The binder covers a patch of TusB, a protein from Gammaproteobacteria, where the face of a helix lies beside several strands and their adjoining loops. It is an 89-residue minibinder that meets this surface with its fourth and fifth helices and the loop between them. All structures and changes in binding described here come from prediction, not measurement.

Target sequence: MLHIIKTVSALEDAMPLCSEQDDILLIEDAVYAANSQHNAFSHLKNRSVFVLESDAQARGIANRISPSLTIVNYSGFVELTAKQDKSLTWD

Starting binder sequence: SPFEFEDLEEALRERSPMIARELEDPRARRRAERAHSILSRVAREELGVDEEEESEILRMLVINYHALVHRPEEGLRTYLRARVERLRQ

Co-folded model of the target and the binder:
């Protein structure tokens, strides 16, 4: 299952429902949690996490994304959404 | 079958009672109409998609509605171009 997260607070709401096998995609303001210094970053440990590059660039944080996460462009966004029949979007 | 806004609206309402209630709000409906208009124009005028590709675009938009409906026009165009490129490989 794919969980698309639009805000930091939505990440906290989504995590209880994410299994170990699920993919997490951070878009919009949720990209701020991708910095290992952010309070919410602990939710991402040991998870399959992707970050939309364009949203991180627009927020000036692309250089502060933890190397433990995977940065994707729109092609990667398409790949994540195309391989899943089930996705949930959290905002 | 054609990729008209009415087809999108019906598919959204069938898939999600929450989105069906959301679309009762005129502002939410205008966002859906905007996203559909952009994707339809790019699909037909820029990419020349066929009926099978139109069905996949509709399915894609229905499944990922809340992730896509607020994206700016260039984001919707870029996403759709990448999606169609993947279908054609």
């Amino acid at each position: 299952m794919l969980h698309i997260i639009k805000t930091v607070s939505a990440l906290e709401d989504a995590m209880p429902l994410c299994s170990e096998q699920d993919d997490i995609l951070l878009i919009e303001d949720a990209v701020y949690a991708a910095n290992s210094q952010h309070n919410a970053f602990s939710h991402l440990k040991n998870r399959s996490v992707f970050v939309l590059e364009s949203d991180a660039q627009a927020r000036g944080i692309a250089n502060r994304i933890s190397p433990s996460l995977t940065i994707v462009n729109y092609s990667g966004f398409v790949e994540l959404t195309a391989k899943q029949d089930k996705s949930l979007t959290w905002d | 079958s054609p990729f008209e806004f009415e087809d999108l609206e019906e598919a959204l309402r069938e898939r999600s009672p929450m989105i069906a209630r959301e679309l009762e709000d005129p502002r939410a409906r205008r966002r859906a109409e905007r996203a559909h208009s952009i994707l339809s124009r790019v699909a037909r005028e820029e990419l020349g998609v066929d009926e099978e590709e139109e069905s996949e675009i509709l399915r894609m938009l229905v499944i990922n509605y809340h992730a896509l409906v607020h994206r700016p026009e260039e984001g919707l165009r870029t996403y759709l171009r990448a999606r169609v490129e993947r279908l054609r490989q």

Each candidate is made from, and compared with, the working design, meaning the best sequence so far. The first has valine in place of Ala67, which rests against target Ile4, and arginine in place of His70, which grazes target Lys6. The pair is predicted to be very damaging, and no reliable bound arrangement emerges. Valine may crowd a close fit, but its effect cannot be separated from that of the arginine.

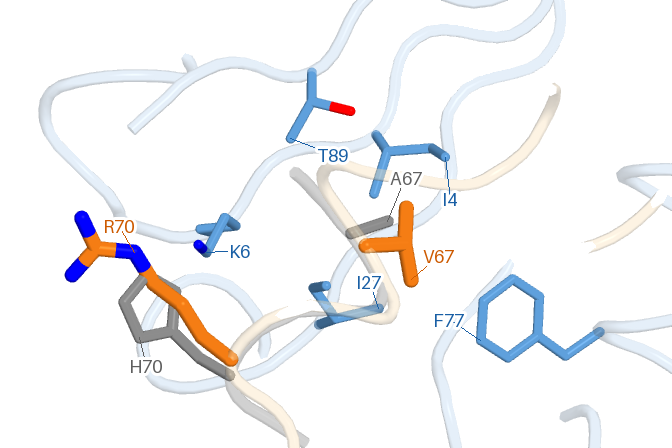
Valine in place of Ala67 and arginine in place of His70, with old side chains gray, new ones orange, and target Ile4, Lys6, Ile27, Phe77 and Thr89 blue. Throughout, dashed lines are the polar contacts of just the one model drawn; only those that persist from model to model count as bonds in the text.

Tyrosine in place of Gly75 alters a fifth-helix position that only brushes target Tyr74. The mutation is predicted to weaken binding greatly. The binder's placement becomes uncertain, perhaps because the helix lies too close to the target here to admit a ring.

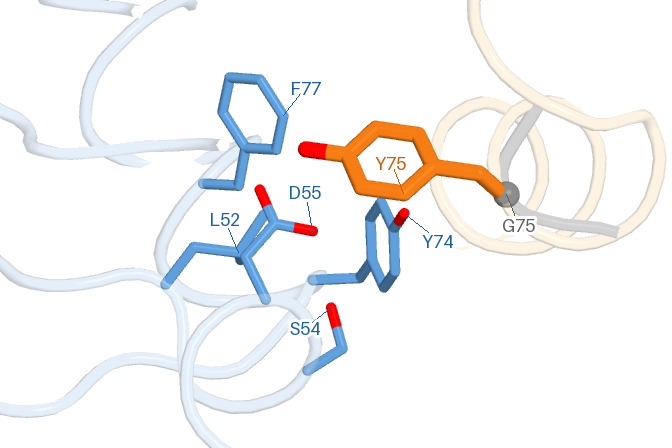
Tyrosine in place of Gly75, overlaid on the working design's pose, with target Leu52, Asp55, Tyr74 and Phe77.

On the same helix, methionine is tried in place of binder Ala82, which sits against target Val78. The predicted effect is strongly negative, leaving no well-defined complex. A methyl group probably fits where a long side chain cannot, even a nonpolar one.

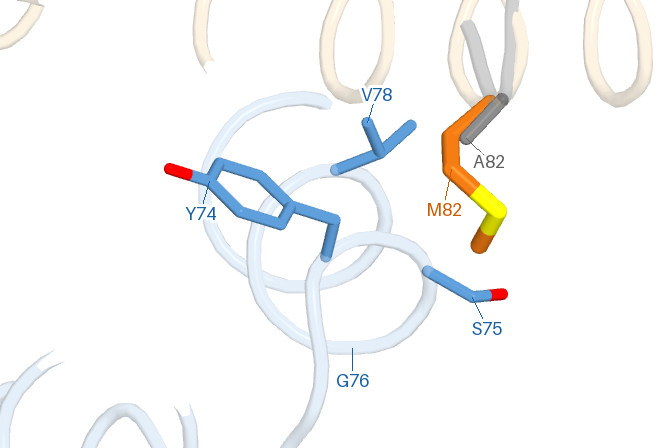
Methionine in place of binder Ala82, overlaid on the working design's pose, with target Tyr74, Ser75 and Val78.

Another candidate carries arginine in place of Ile63, a fourth-helix residue in marginal contact with target Asp85 and Ser87. It is predicted to destabilize the complex. No dependable pose results, despite the nearby negative charge, and the light contacts of isoleucine do not explain why.

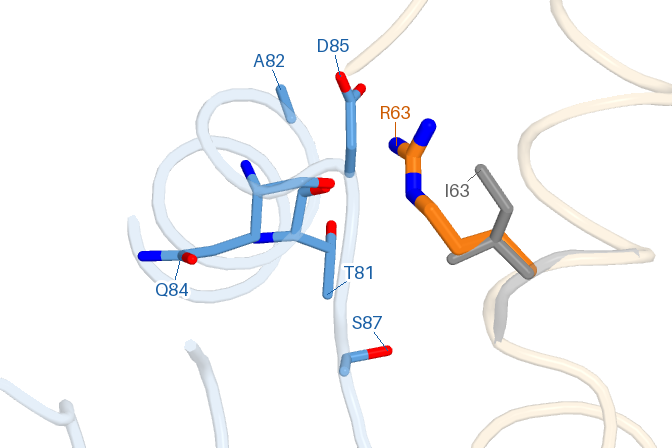
Arginine in place of Ile63, overlaid on the working design's pose, with target Thr81, Gln84, Asp85 and Ser87.

Histidine in place of Ala67 changes the contact with target Ile4, this time alone. Binding is predicted to weaken sharply, and the binder cannot be placed with confidence. Together with the valine-containing candidate, this suggests little room beyond a methyl group.

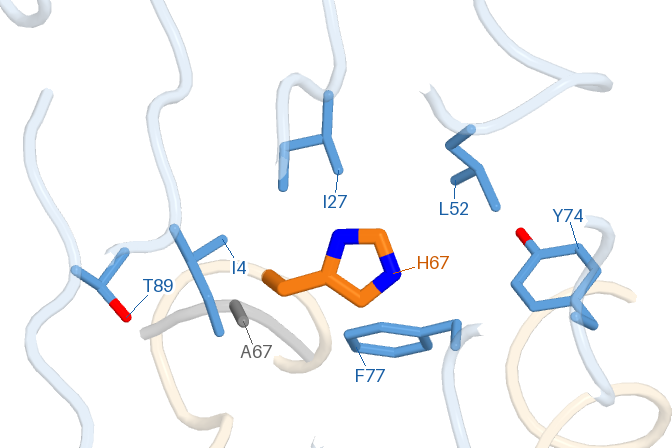
Histidine in place of Ala67, with target Ile4, Ile27, Leu52 and Phe77.

The next candidate combines lysine in place of Ile63 with phenylalanine in place of Tyr79. The isoleucine skims target Asp85 and Ser87, while the tyrosine, on the fifth helix, lies against target Tyr74, Phe77 and Val78 and hydrogen-bonds to Thr81. The combination is predicted to be advantageous and becomes the working design. Lys63 hydrogen-bonds to the backbone of target Thr81 and Gln84, leans on target Lys86, and makes a backbone hydrogen bond with Ser87. Phe79 keeps the ring contacts without the bond to Thr81. Elsewhere, binder Ala82 gains contact with target Ser75, binder Arg59 loses its salt bridge to target Asp85, and binder Arg83 leaves target Ala82. The lysine amine plausibly suits exposed backbone carbonyls, and phenylalanine a largely nonpolar site, but neither mutation can be credited alone.

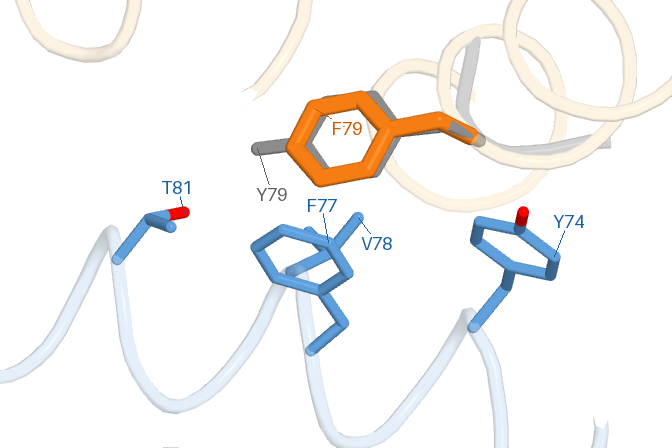
Phenylalanine in place of Tyr79, with target Tyr74, Phe77, Val78 and Thr81.

Tryptophan in place of Asn64 replaces a fourth-helix amide that touches target Thr81 and hydrogen-bonds to Ser87. It is predicted to be highly damaging, with no credible docking of the partners. The indole is probably too large and poorly shaped to reproduce that bond.

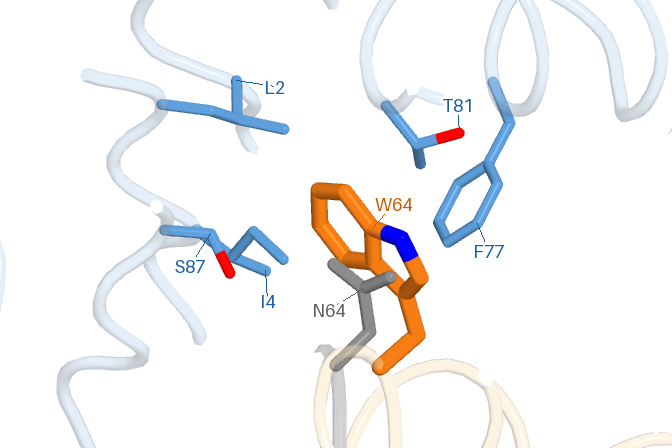
Tryptophan in place of Asn64, with target Ile4, Phe77, Thr81 and Ser87.

With isoleucine in place of Thr78, the mutation falls on a fifth-helix residue that abuts target Tyr74. The complex is predicted to be much less stable, and its geometry is unresolved. Both side chains are beta-branched, so the added bulk or the missing hydroxyl may be responsible.

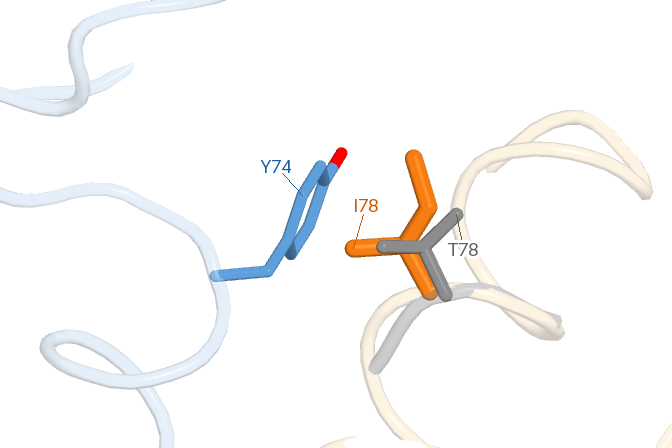
Isoleucine in place of Thr78, overlaid on the working design's pose, with target Tyr74.

Methionine is then put in place of His66, a fourth-helix residue that lies on target Thr89 and forms a backbone hydrogen bond with target Lys6. A large negative effect is predicted, with no trustworthy pose. A flexible thioether may be a poor substitute for the flat, polar ring.

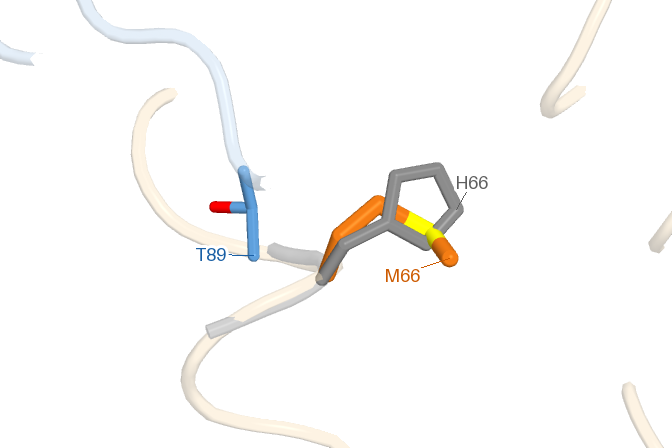
Methionine in place of His66, overlaid on the working design's pose, with target Thr89.

One candidate pairs aspartate in place of Asn64, which contacts target Thr81 and Ser87, with asparagine in place of Phe79, which contacts target Tyr74, Phe77 and Val78. It is predicted to destabilize the complex severely, and the binder finds no clear position. Burying a charge, losing the aromatic packing, or both could account for this.

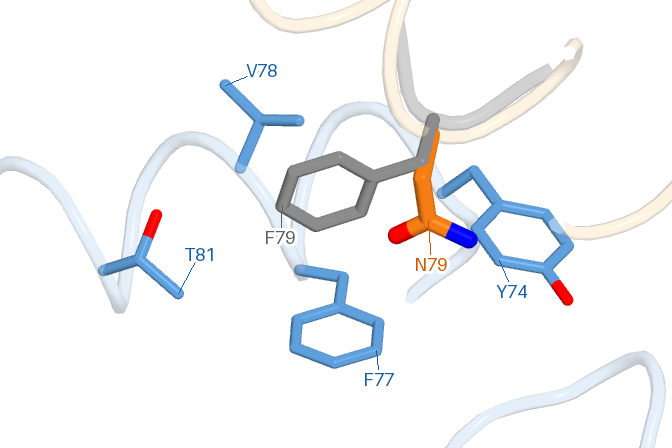
Asparagine in place of Phe79, overlaid on the working design's pose, with target Tyr74, Phe77, Val78 and Thr81.

Tyrosine in place of Arg86 changes a fifth-helix residue that forms a salt bridge with target Glu79. The mutation is predicted to strengthen binding greatly and is carried forward. Tyr86 lies across target Val78, Glu79 and Ala82, while the backbone bond of binder Lys63 with target Ser87 and the contact of binder Ala82 with target Ser75 disappear. Covering this partly nonpolar helix face with a ring is probably worth more than a salt bridge that competes with water.

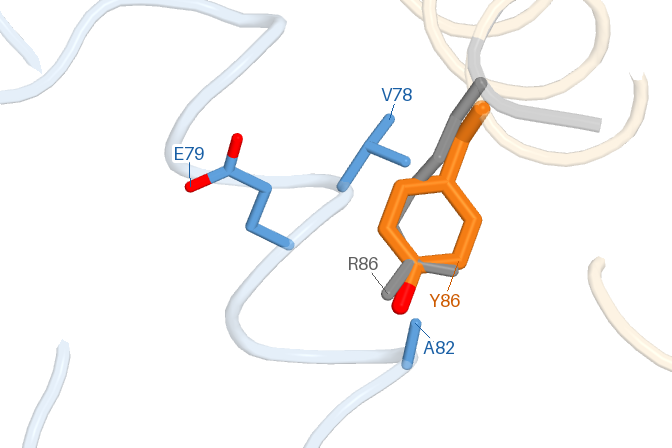
Tyrosine in place of Arg86, with target Val78, Glu79 and Ala82.

One helical turn away, phenylalanine is tried in place of Arg83, which touches target Val78. The predicted effect is positive, and the mutation joins the working design. Phe83 retains that contact, although binder Tyr86 leaves target Glu79 and binder Lys63 loses a hydrogen bond that it makes to the backbone of target Asp85 in the preceding design. With no new partner gained, the likely reason is that a nonpolar ring suits valine better than a flexible, charged chain does.

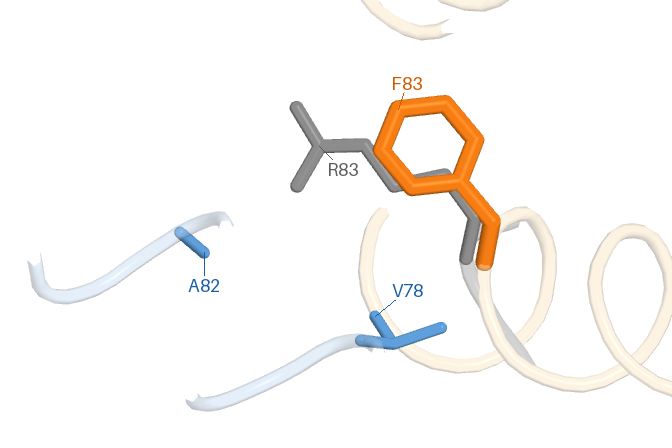
Phenylalanine in place of Arg83, with target Val78 and Ala82.

Glutamate in place of Met18 affects a second-helix position with no persistent target contact. It is predicted to be tolerated, with binding essentially unchanged, and is not adopted. Glutamate also stays clear of the target, which probably explains the neutral result.

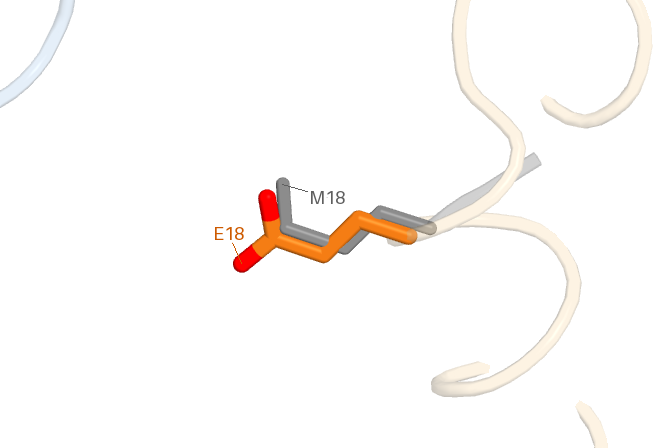
Glutamate in place of Met18, with no target residue near enough to be drawn.

In the binder's connecting loop, isoleucine is put in place of Arg71, which in the working design forms salt bridges with target Glu28 and Asp55 and hydrogen-bonds to Tyr74. Much weaker binding is predicted. Isoleucine makes only glancing contact with Tyr74, and the cost presumably comes from leaving the acidic residues without a positive partner.

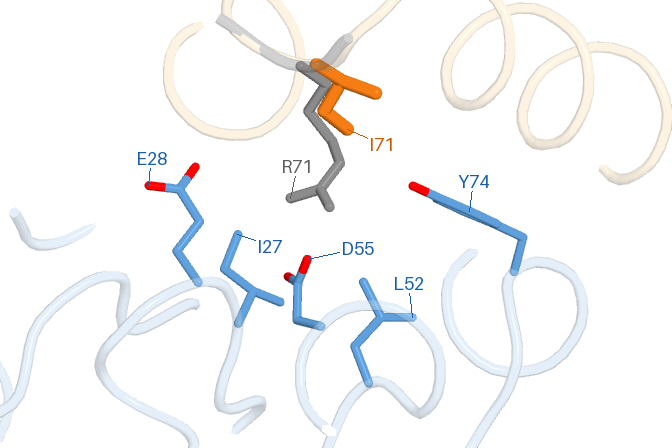
Isoleucine in place of Arg71, with target Glu28, Asp55 and Tyr74.

Phenylalanine in place of Thr78 revisits the residue that abuts target Tyr74. The mutation is predicted to be very damaging. The new ring still meets Tyr74, as binder Ala82 now does, but binder Arg71 loses its hydrogen bond to that tyrosine. As with isoleucine at this position, a larger, wholly nonpolar side chain may disturb the local fit.

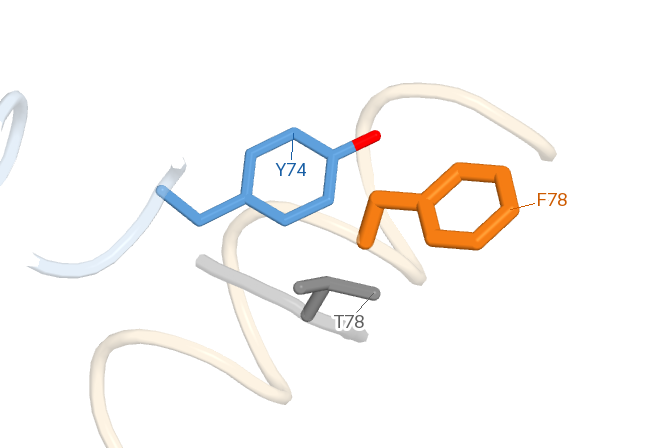
Phenylalanine in place of Thr78, with target Tyr74.

A further candidate has histidine in place of Arg71, the partner of target Glu28, Asp55 and Tyr74, and isoleucine in place of Phe79, which rests on target Tyr74, Phe77 and Val78. The predicted effect is strongly negative, and no convincing complex forms. Histidine is shorter than arginine and mostly neutral, while isoleucine lacks a broad ring, so either or both could be responsible.

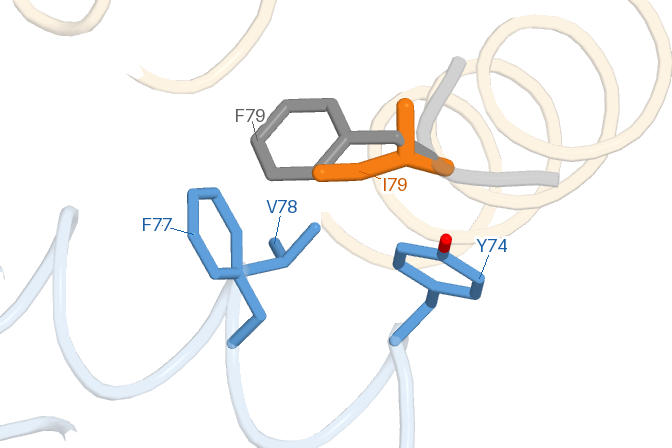
Isoleucine in place of Phe79, with target Tyr74, Phe77 and Val78.

The best design overall has lysine in place of Ile63, phenylalanine in place of both Tyr79 and Arg83, and tyrosine in place of Arg86. It is predicted to bind far better than the starting sequence, through a confidently modelled interface.

Best binder sequence: SPFEFEDLEEALRERSPMIARELEDPRARRRAERAHSILSRVAREELGVDEEEESEILRMLVKNYHALVHRPEEGLRTFLRAFVEYLRQ

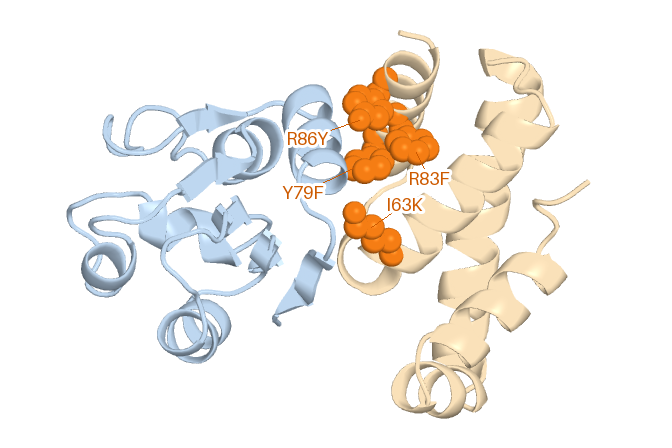
The whole final complex, with the target pale blue, the binder pale orange, and side chains that differ from the start as orange spheres.

The predictions favor a binder that lays aromatic side chains along the TusB helix: Phe79 against target Tyr74, Phe77 and Val78, Phe83 against target Val78, and Tyr86 across target Val78 and Ala82. Beside this nonpolar patch they favor a long, positive side chain at binder position 71, where arginine reaches target Glu28 and Asp55, and compact polar residues such as Asn64 facing target Ser87 and His66 facing target Lys6 and Thr89. Binder Lys63 offers hydrogen bonds to the target backbone, although its benefit is seen only together with Phe79, and arginine alone at position 63 is unfavorable.

The predictions disfavor added bulk where the partners appear to approach closely, at binder Ala67, Gly75, Thr78 and Ala82, and removal of the charge at position 71. Candidates lacking a ring at position 79 also fare poorly, though each carries another mutation. On this evidence, TusB is expected to prefer aromatic cover around its Val78, a positive partner for its Glu28 and Asp55, and small side chains at the tight positions between them.